# Shaping a minibinder against a YlbF family regulator

Let's begin with a tyrosine near the end of one target helix, where side chains from the binder's first and third helices converge. It belongs to a YlbF family regulator from a Clostridiales bacterium, and its partner is a 91-residue minibinder. Every structure and outcome here is a computational prediction, not an assay result.

Target: MPEEKTTETAILQMAGSLGRLIREDERYAKLTAAQNAYREDEELNRLIAEYNAQQTALSAAYAEKDRDNDAIRSIDARINTLYMEITENENYKNYVEAKELFDALISEVNDEIMFNITGEYPHHCGGECSGCSGCG

Starting binder: NSESEMQRVMRLFERVVFELSEEVEENKDPEALLEKVKEFREKLKRYKEEVDEDYERTGLPSDEFLLQRLRVFSEILEDNIKKLEERLEEQ

Predicted complex (target, then binder):
């Protein structure tokens, strides 16, 4: 007797096929390689650790009963310098770029699914609307 | 476009946090200033929730750095509120 496949089983089988295609996509391979390079960059990791430590120090400086404005200014200036050094690091830039490209693929896949369900493409707030309160 | 807009928003938040903190130290009308700081806390909280949602979807390091900065701004505002509330209790 033919065994009835539920709509749920068919949906999950197609989702699995889609996942395997995405796994083989060049964008996923590049994301994986960039993510590893990002995580393993010792100088970048030191910069990020100091960024986080300086943010904690800024909070502590403001919590003091008598605030030291010179210390606050120095900490804030260091945070801004660290941000610039982190964002100019090649492994940081490669990872962000690879992630944005992979996320764009995933977003396009999701949009196509929603279009075939509802007849309309979803709109995205992250890059297209300034001051949008309805995102997400 | 969105990174430029995020940078503008973060610079604005930074400036307001510093200006409010200086007003707290000068403290000429603590009751009115407390209301200002609480109002700005709610604006910052709402923006932080938006960035947090974006980070959960994207995992981008830029969103992570924004969240850390916004977390610290929130802590600074809470310290300012605490100082103002203590001054009003002493009156």
């Amino acid at each position: 007797m033919p065994e009835e496949k539920t709509t749920e089983t068919a949906i999950l089988q197609m989702a699995g096929s889609l996942g395997r295609l995405i796994r083989e996509d060049e964008r996923y391979a590049k994301l994986t390689a960039a993510q590893n390079a990002y995580r393993e960059d010792e100088e970048l990791n030191r910069l990020i650790a100091e960024y986080n430590a300086q943010q904690t120090a800024l909070s502590a400086a403001y919590a003091e009963k008598d605030r030291d404005n010179d210390a606050i200014r120095s900490i804030d200036a260091r945070i801004n310098t660290l941000y610039m050094e982190i964002t100019e690091n090649e492994n940081y830039k490669n990872y962000v770029e690879a992630k944005e490209l992979f996320d764009a693929l995933i977003s396009e896949v999701n949009d196509e699914i929603m279009f075939n369900i509802t007849g309309e493409y979803p709109h995205h707030c992250g890059g297209e609307c300034s001051g949008c309160s309805g995102c997400g | 476009n969105s990174e430029s807009e995020m940078q503008r928003v973060m610079r604005l938040f930074e400036r307001v946090v510093f200006e409010l903190s200086e007003e707290v130290e000068e403290n000429k009308d603590p009751e009115a200033l407390l209301e200002k700081v609480k109002e700005f806390r709610e604006k910052l909280k709402r923006y932080k929730e938006e960035v947090d949602e974006d980070y959960e979807r994207t995992g981008l390091p830029s969103d992570e750095f924004l969240l850390q900065r916004l977390r610290v701004f929130s802590e600074i505002l809470e310290d300012n509120i605490k100082k103002l509330e203590e001054r009003l209790e002493e009156q």

That tyrosine is target Tyr62. Binder helix 3 runs past it, reaching from an aromatic patch around target Tyr51 and Tyr92 to a target loop bearing Arg67. We compare each design with the best so far, which we call the baseline.

## 1. S2K/V72I

We start with S2K/V72I, and predicted binding is essentially unchanged. Binder Lys2, at the N-terminus, finds no lasting partner. On helix 3, the larger Ile72 still meets target Gln55 and Ser59 but loses valine's contact with Leu58. The starting binder remains the baseline.

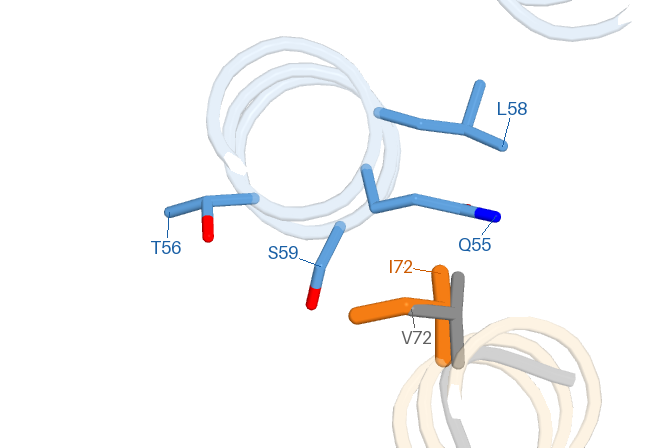
V72I beside target Gln55, Leu58 and Ser59, with the old side chain gray, the new one orange and target residues blue. Each close-up shows one of several predicted models, with close polar atoms joined by dashes; a bond that most other predictions lack is treated as absent in the text.

## 2. P61I

P61I is predicted to impair binding. At the start of binder helix 3, proline nestles against target Tyr38, Tyr92, Tyr95 and Val96, whereas isoleucine reaches only Ile48 and Tyr92. The compact ring probably fits this aromatic surface better, and may also help set the helix's first turn. We keep proline.

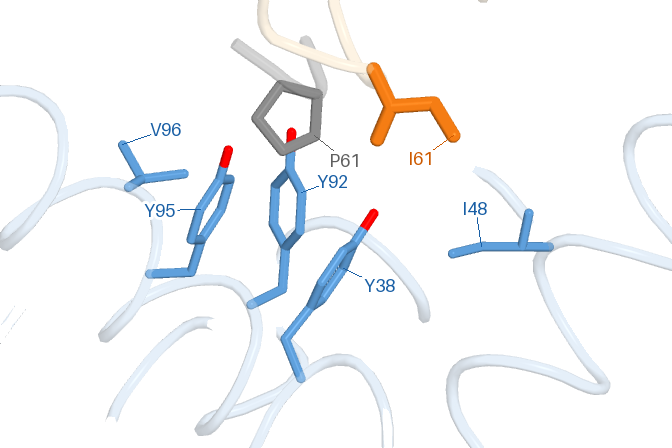
P61I among target Tyr38, Ile48, Tyr92, Tyr95 and Val96.

## 3. K83Y

With K83Y, the predicted effect is negative. Binder Lys83, late in helix 3, lies against target Arg67 despite their like charges and hydrogen-bonds to the backbone of target Lys65. Tyrosine makes no stable contact, so the likely cost is giving up this loop with nothing in return. Lysine stays.

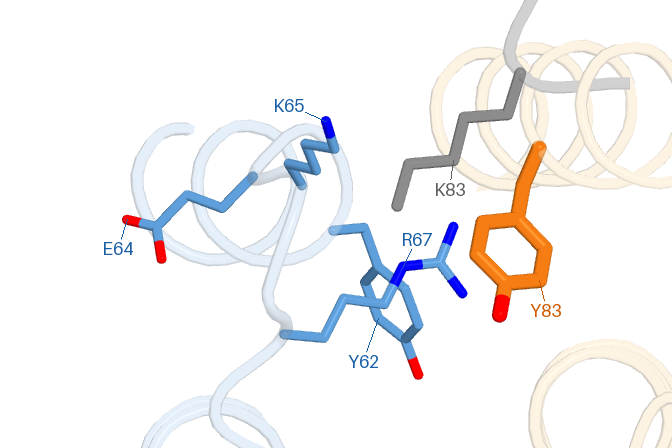
K83Y near target Glu64, Lys65 and Arg67.

## 4. E14T/P61K/Q68N/R69Y

For E14T/P61K/Q68N/R69Y, predicted binding is much weaker. On binder helix 3, Lys61 loses most of proline's packing, and the shorter Asn68 leaves target Tyr51 and only grazes Gln55. Binder Tyr69 trades a salt bridge to target Asp76 for a hydrogen bond, while Thr14, on helix 1, rests against that same aspartate. The whole pose shifts. We cannot divide the blame, although replacing proline is already unfavorable in design 2, and none of these swaps is kept.

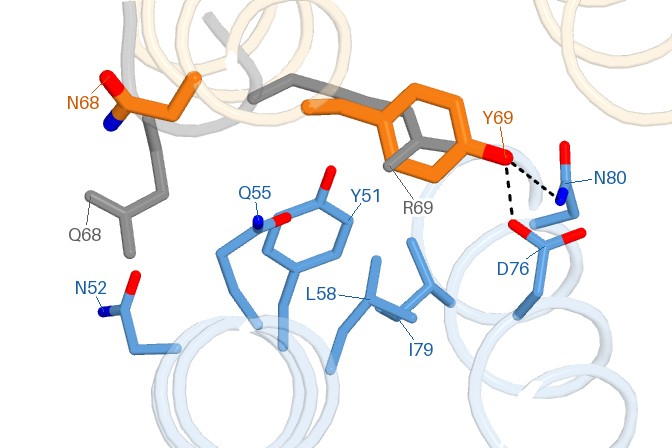
R69Y and Q68N facing target Tyr51, Gln55, Leu58, Asp76 and Ile79.

## 5. E25D/V72T

E25D/V72T comes out ahead in the prediction. Binder Thr72 is shaped much like valine and preserves its packing against target Gln55, Leu58 and Ser59, while adding a hydrogen bond to Gln55. A hydroxyl plausibly suits this partly polar patch. On binder helix 1, the shorter Asp25 retains the salt bridge to target Arg67, and nearby Ser21 gains a backbone hydrogen bond with that arginine. Either swap could be responsible, and both enter the new baseline.

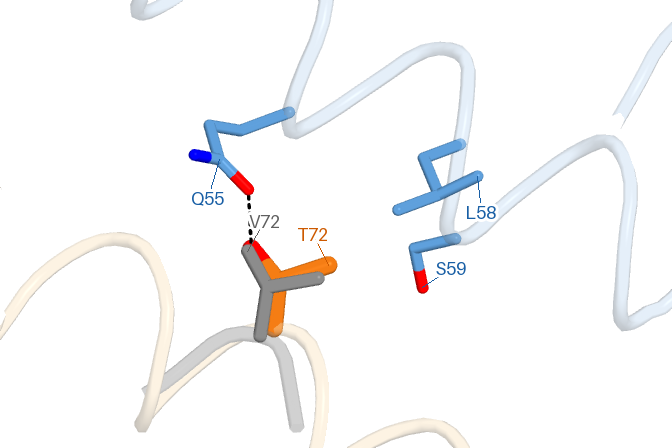
V72T alongside target Gln55, Leu58 and Ser59.

## 6. E14G/R69Y

The pair E14G/R69Y is computed to be roughly neutral. Binder Glu14 and Arg69 both give up hydrogen bonds to target Asn80, and the salt bridge to target Asp76 becomes a hydrogen bond from tyrosine. Glycine, meanwhile, removes a negative charge beside that aspartate, so gains and losses may cancel. The baseline stands, but we see that Tyr69 can be tolerated.

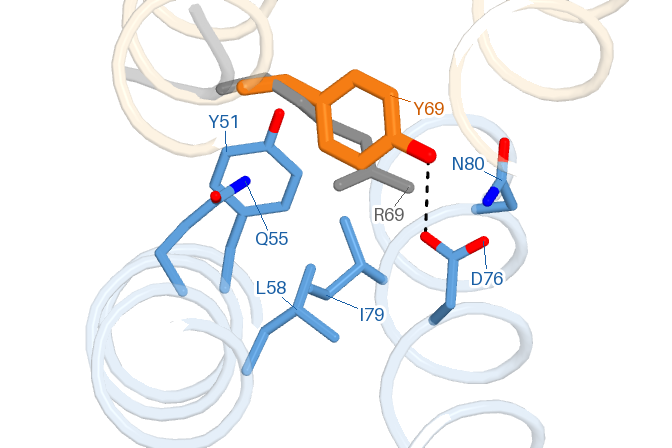
R69Y with target Gln55, Asp76, Ile79 and Asn80.

## 7. F65Y/I76L

F65Y/I76L has a strongly negative predicted effect. Both swaps are on binder helix 3, where Phe65 sits among target Ile48, Tyr51, Tyr83, Ile86 and Tyr92. Tyrosine keeps most of that packing, losing Tyr92, and hydrogen-bonds to target Tyr38. Binder Leu76 touches target Tyr62, as isoleucine does. Burying a hydroxyl may be costly, or leucine may fit less well, but the contacts alone don't explain so large a drop. We discard both.

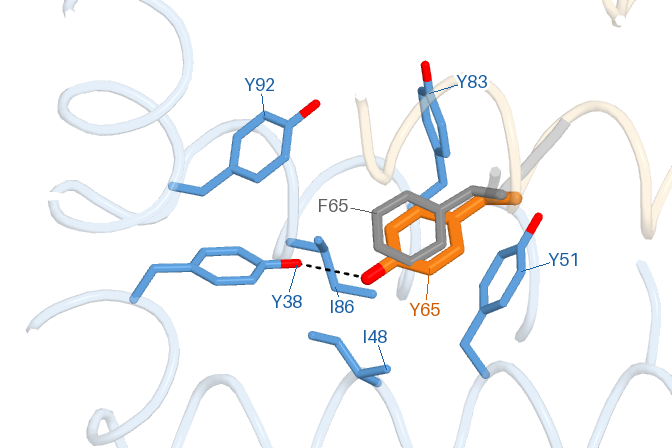
F65Y surrounded by target Tyr38, Ile48, Tyr51, Tyr83, Ile86 and Tyr92.

## 8. R11S/F65W/R69L/K83Y

Together, R11S/F65W/R69L/K83Y come out far behind in the prediction. The binder can no longer be placed reliably, so we can reason only from the old contacts. Tryptophan may be too bulky for the pocket holding binder Phe65, and leucine cannot reproduce Arg69's salt bridge to target Asp76. Binder Arg11 and Lys83 have little contact to lose. No single cause is isolated, and the baseline holds.

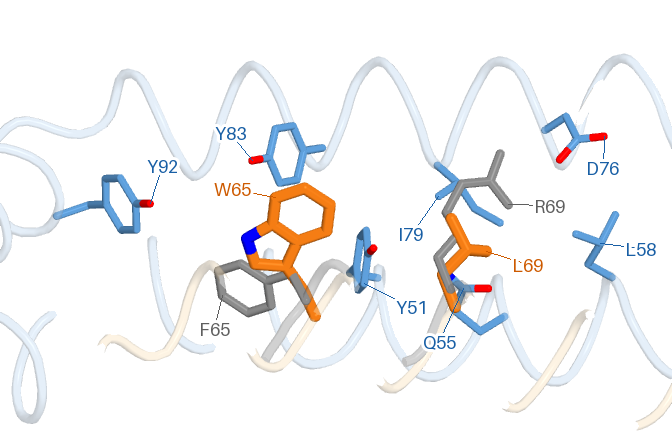
F65W and R69L laid onto the baseline pose, near target Tyr51, Asp76, Ile79 and Tyr83.

## 9. Q7S

Q7S leaves predicted binding about where it is. Gln7, early in binder helix 1, leans on target Tyr83, and the shorter serine has no persistent contact. That interaction therefore seems to contribute little. We carry on with glutamine.

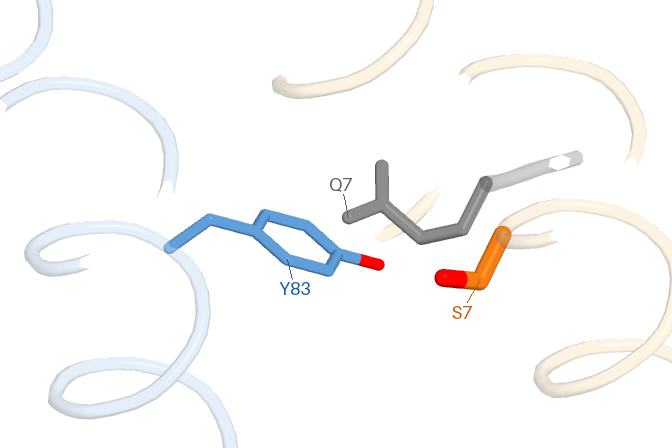
Q7S next to target Tyr83.

## 10. F65S

F65S is computed to be highly unfavorable. Phenylalanine fills the pocket lined by target Ile48, Tyr51, Tyr83 and Ile86, and with serine no dependable binding arrangement emerges. This time the swap stands alone, so we can attribute the loss to binder position 65. A small polar side chain presumably leaves the hydrophobic pocket unfilled. Phenylalanine stays.

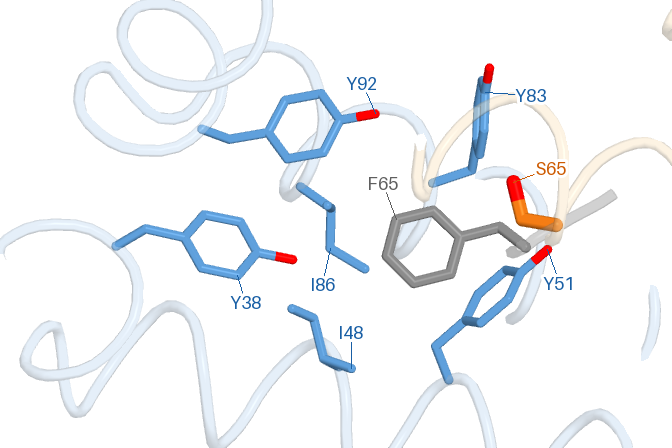
F65S with target Ile48, Tyr51, Tyr83 and Ile86.

## 11. T58Y

With T58Y, we see no appreciable predicted change. This residue on binder helix 2 makes a backbone hydrogen bond to target Lys99, and tyrosine does the same. Such a bond needs no particular side chain, and the ring adds no contact of its own. The baseline keeps threonine.

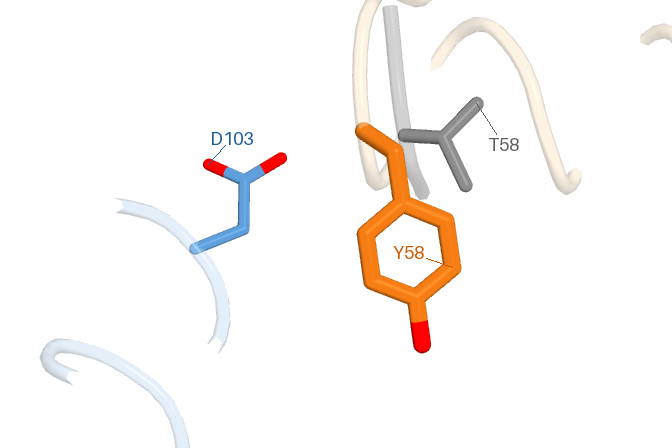
T58Y near target Asp103.

## 12. L60Y

L60Y is predicted to improve binding. In the binder loop leading into helix 3, leucine rests against target Lys99. Tyrosine keeps that contact, extends across target Glu100 and hydrogen-bonds to Asp103. It likely suits this charged stretch because its ring can lie on the carbon portions of those side chains while its hydroxyl reaches a carboxylate. This single swap earns the credit and joins the baseline.

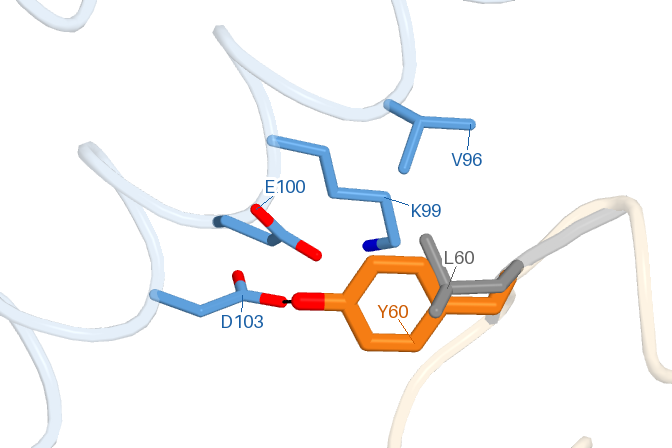
L60Y beside target Val96, Lys99, Glu100 and Asp103.

## 13. E75Q

The predicted effect of E75Q is negligible. Glu75, on binder helix 3, hydrogen-bonds to target Ser59, whereas glutamine only brushes it. Binder helix 1 picks up some packing, including Val17 against target Tyr62, so the lost bond may be either minor or offset. Glutamate is retained.

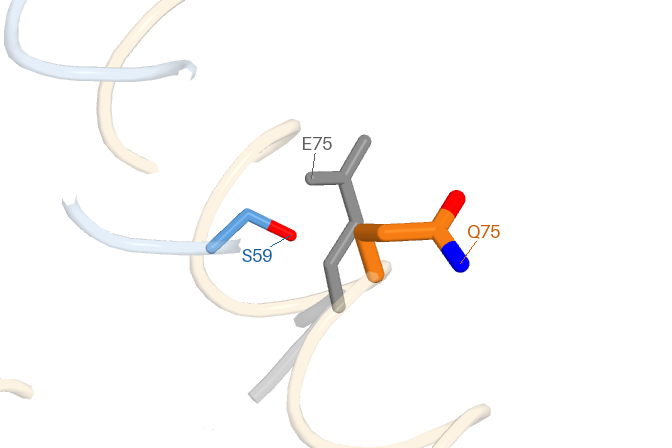
E75Q opposite target Ser59.

## 14. E3D/F65I

E3D/F65I comes out about level in the prediction. On binder helix 1, Asp3 loses glutamate's hydrogen bond to target Tyr83. Now look at binder Ile65: it contacts target Ile48, Tyr51, Tyr83 and Ile86, just as phenylalanine does. At least in this pairing, the pocket appears to accept a substantial hydrophobic side chain without an aromatic ring. Neither swap is adopted.

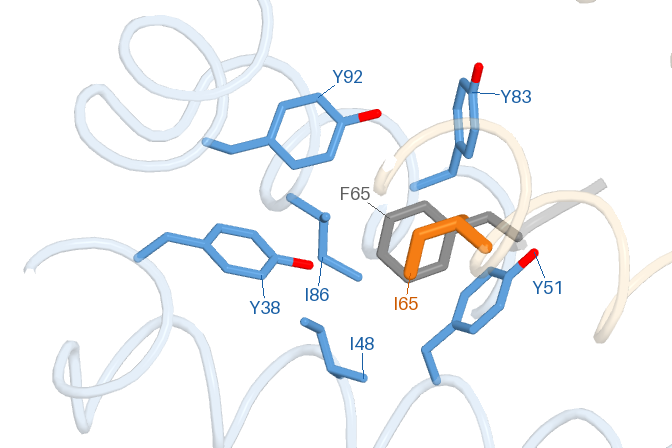
F65I among target Ile48, Tyr51, Tyr83 and Ile86.

## 15. D25Q

After D25Q, predicted binding is much the same. Binder Asp25 forms a salt bridge with target Arg67. Neutral glutamine instead lies against that arginine and hydrogen-bonds to the backbone of target Lys65. One way of holding the loop apparently substitutes for the other, and aspartate stays.

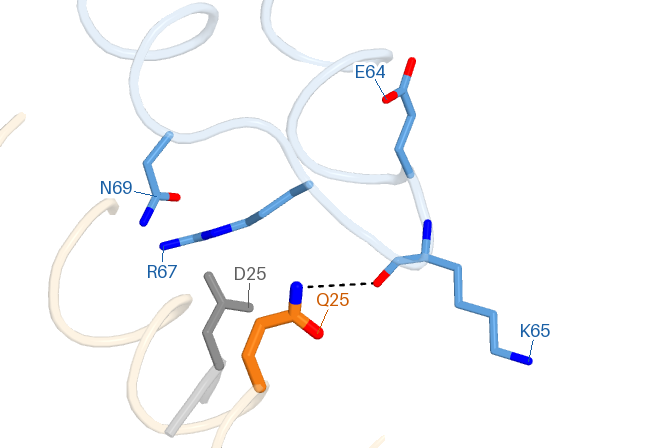
D25Q by target Glu64, Lys65, Arg67 and Asn69.

## 16. R11M/L66A/D79H/K83F

For R11M/L66A/D79H/K83F, predicted binding is stronger. Binder positions 11 and 66 have no sustained target contact before or after. Late in helix 3, His79 keeps aspartate's contact with target Ala63, adds packing against Tyr62, and hydrogen-bonds to both the side chain and backbone of Ser59. Binder Phe83 gives up lysine's hydrogen bond to the backbone of target Glu64, but lies against Ala63 and Arg67 without the charge repulsion.

Recall that tyrosine at binder position 83 finds no such contact in design 3, so the hydroxyl or the different neighbors may matter. His79 and Phe83 are plausible sources of the gain, but neither is tested alone. All four swaps are kept.

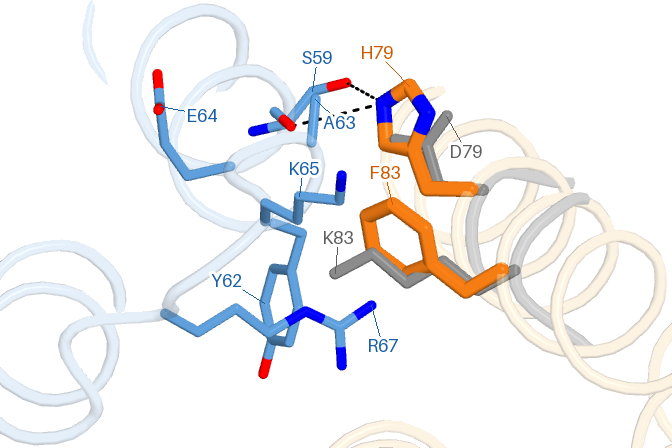
K83F and D79H with target Ser59, Tyr62, Ala63, Glu64 and Arg67.

## What this target wants

Design 16 is the best overall. It carries R11M/E25D/L60Y/L66A/V72T/D79H/K83F, its interface is modelled with confidence, and its predicted binding is far stronger than the starting binder's.

Final binder: NSESEMQRVMMLFERVVFELSEEVDENKDPEALLEKVKEFREKLKRYKEEVDEDYERTGYPSDEFALQRLRTFSEILEHNIKFLEERLEEQ

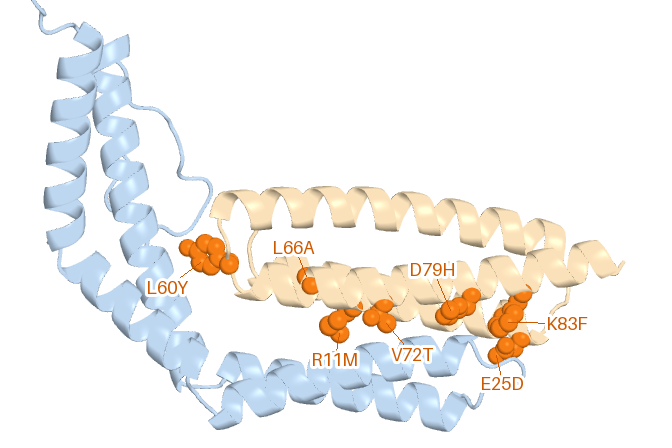
The final complex, with the target pale blue, the binder pale orange and side chains that differ from the start as orange spheres.

The predictions favor an interface carried by binder helix 3, with proline at 61 against target Tyr92, Tyr95 and Val96, and phenylalanine, or possibly isoleucine, at 65 in the hydrophobic pocket. Around those anchors, they favor side chains that both pack and hydrogen-bond. The clearest case is binder Tyr60 reaching target Asp103. Binder Thr72 at target Gln55 and binder His79 at target Ser59 and Tyr62 fit the same pattern, although they, like Phe83 beside target Arg67, are supported only in combinations.

The predictions are more permissive at binder positions 7, 25, 58 and 75, and position 69 can engage target Asp76 with arginine or, alongside Gly14, tyrosine. They argue against replacing binder Pro61, putting a small polar residue at 65, or introducing tyrosine alone at 83. Tyrosine and tryptophan at 65 also call for caution, since each appears only in a design with much weaker predicted binding.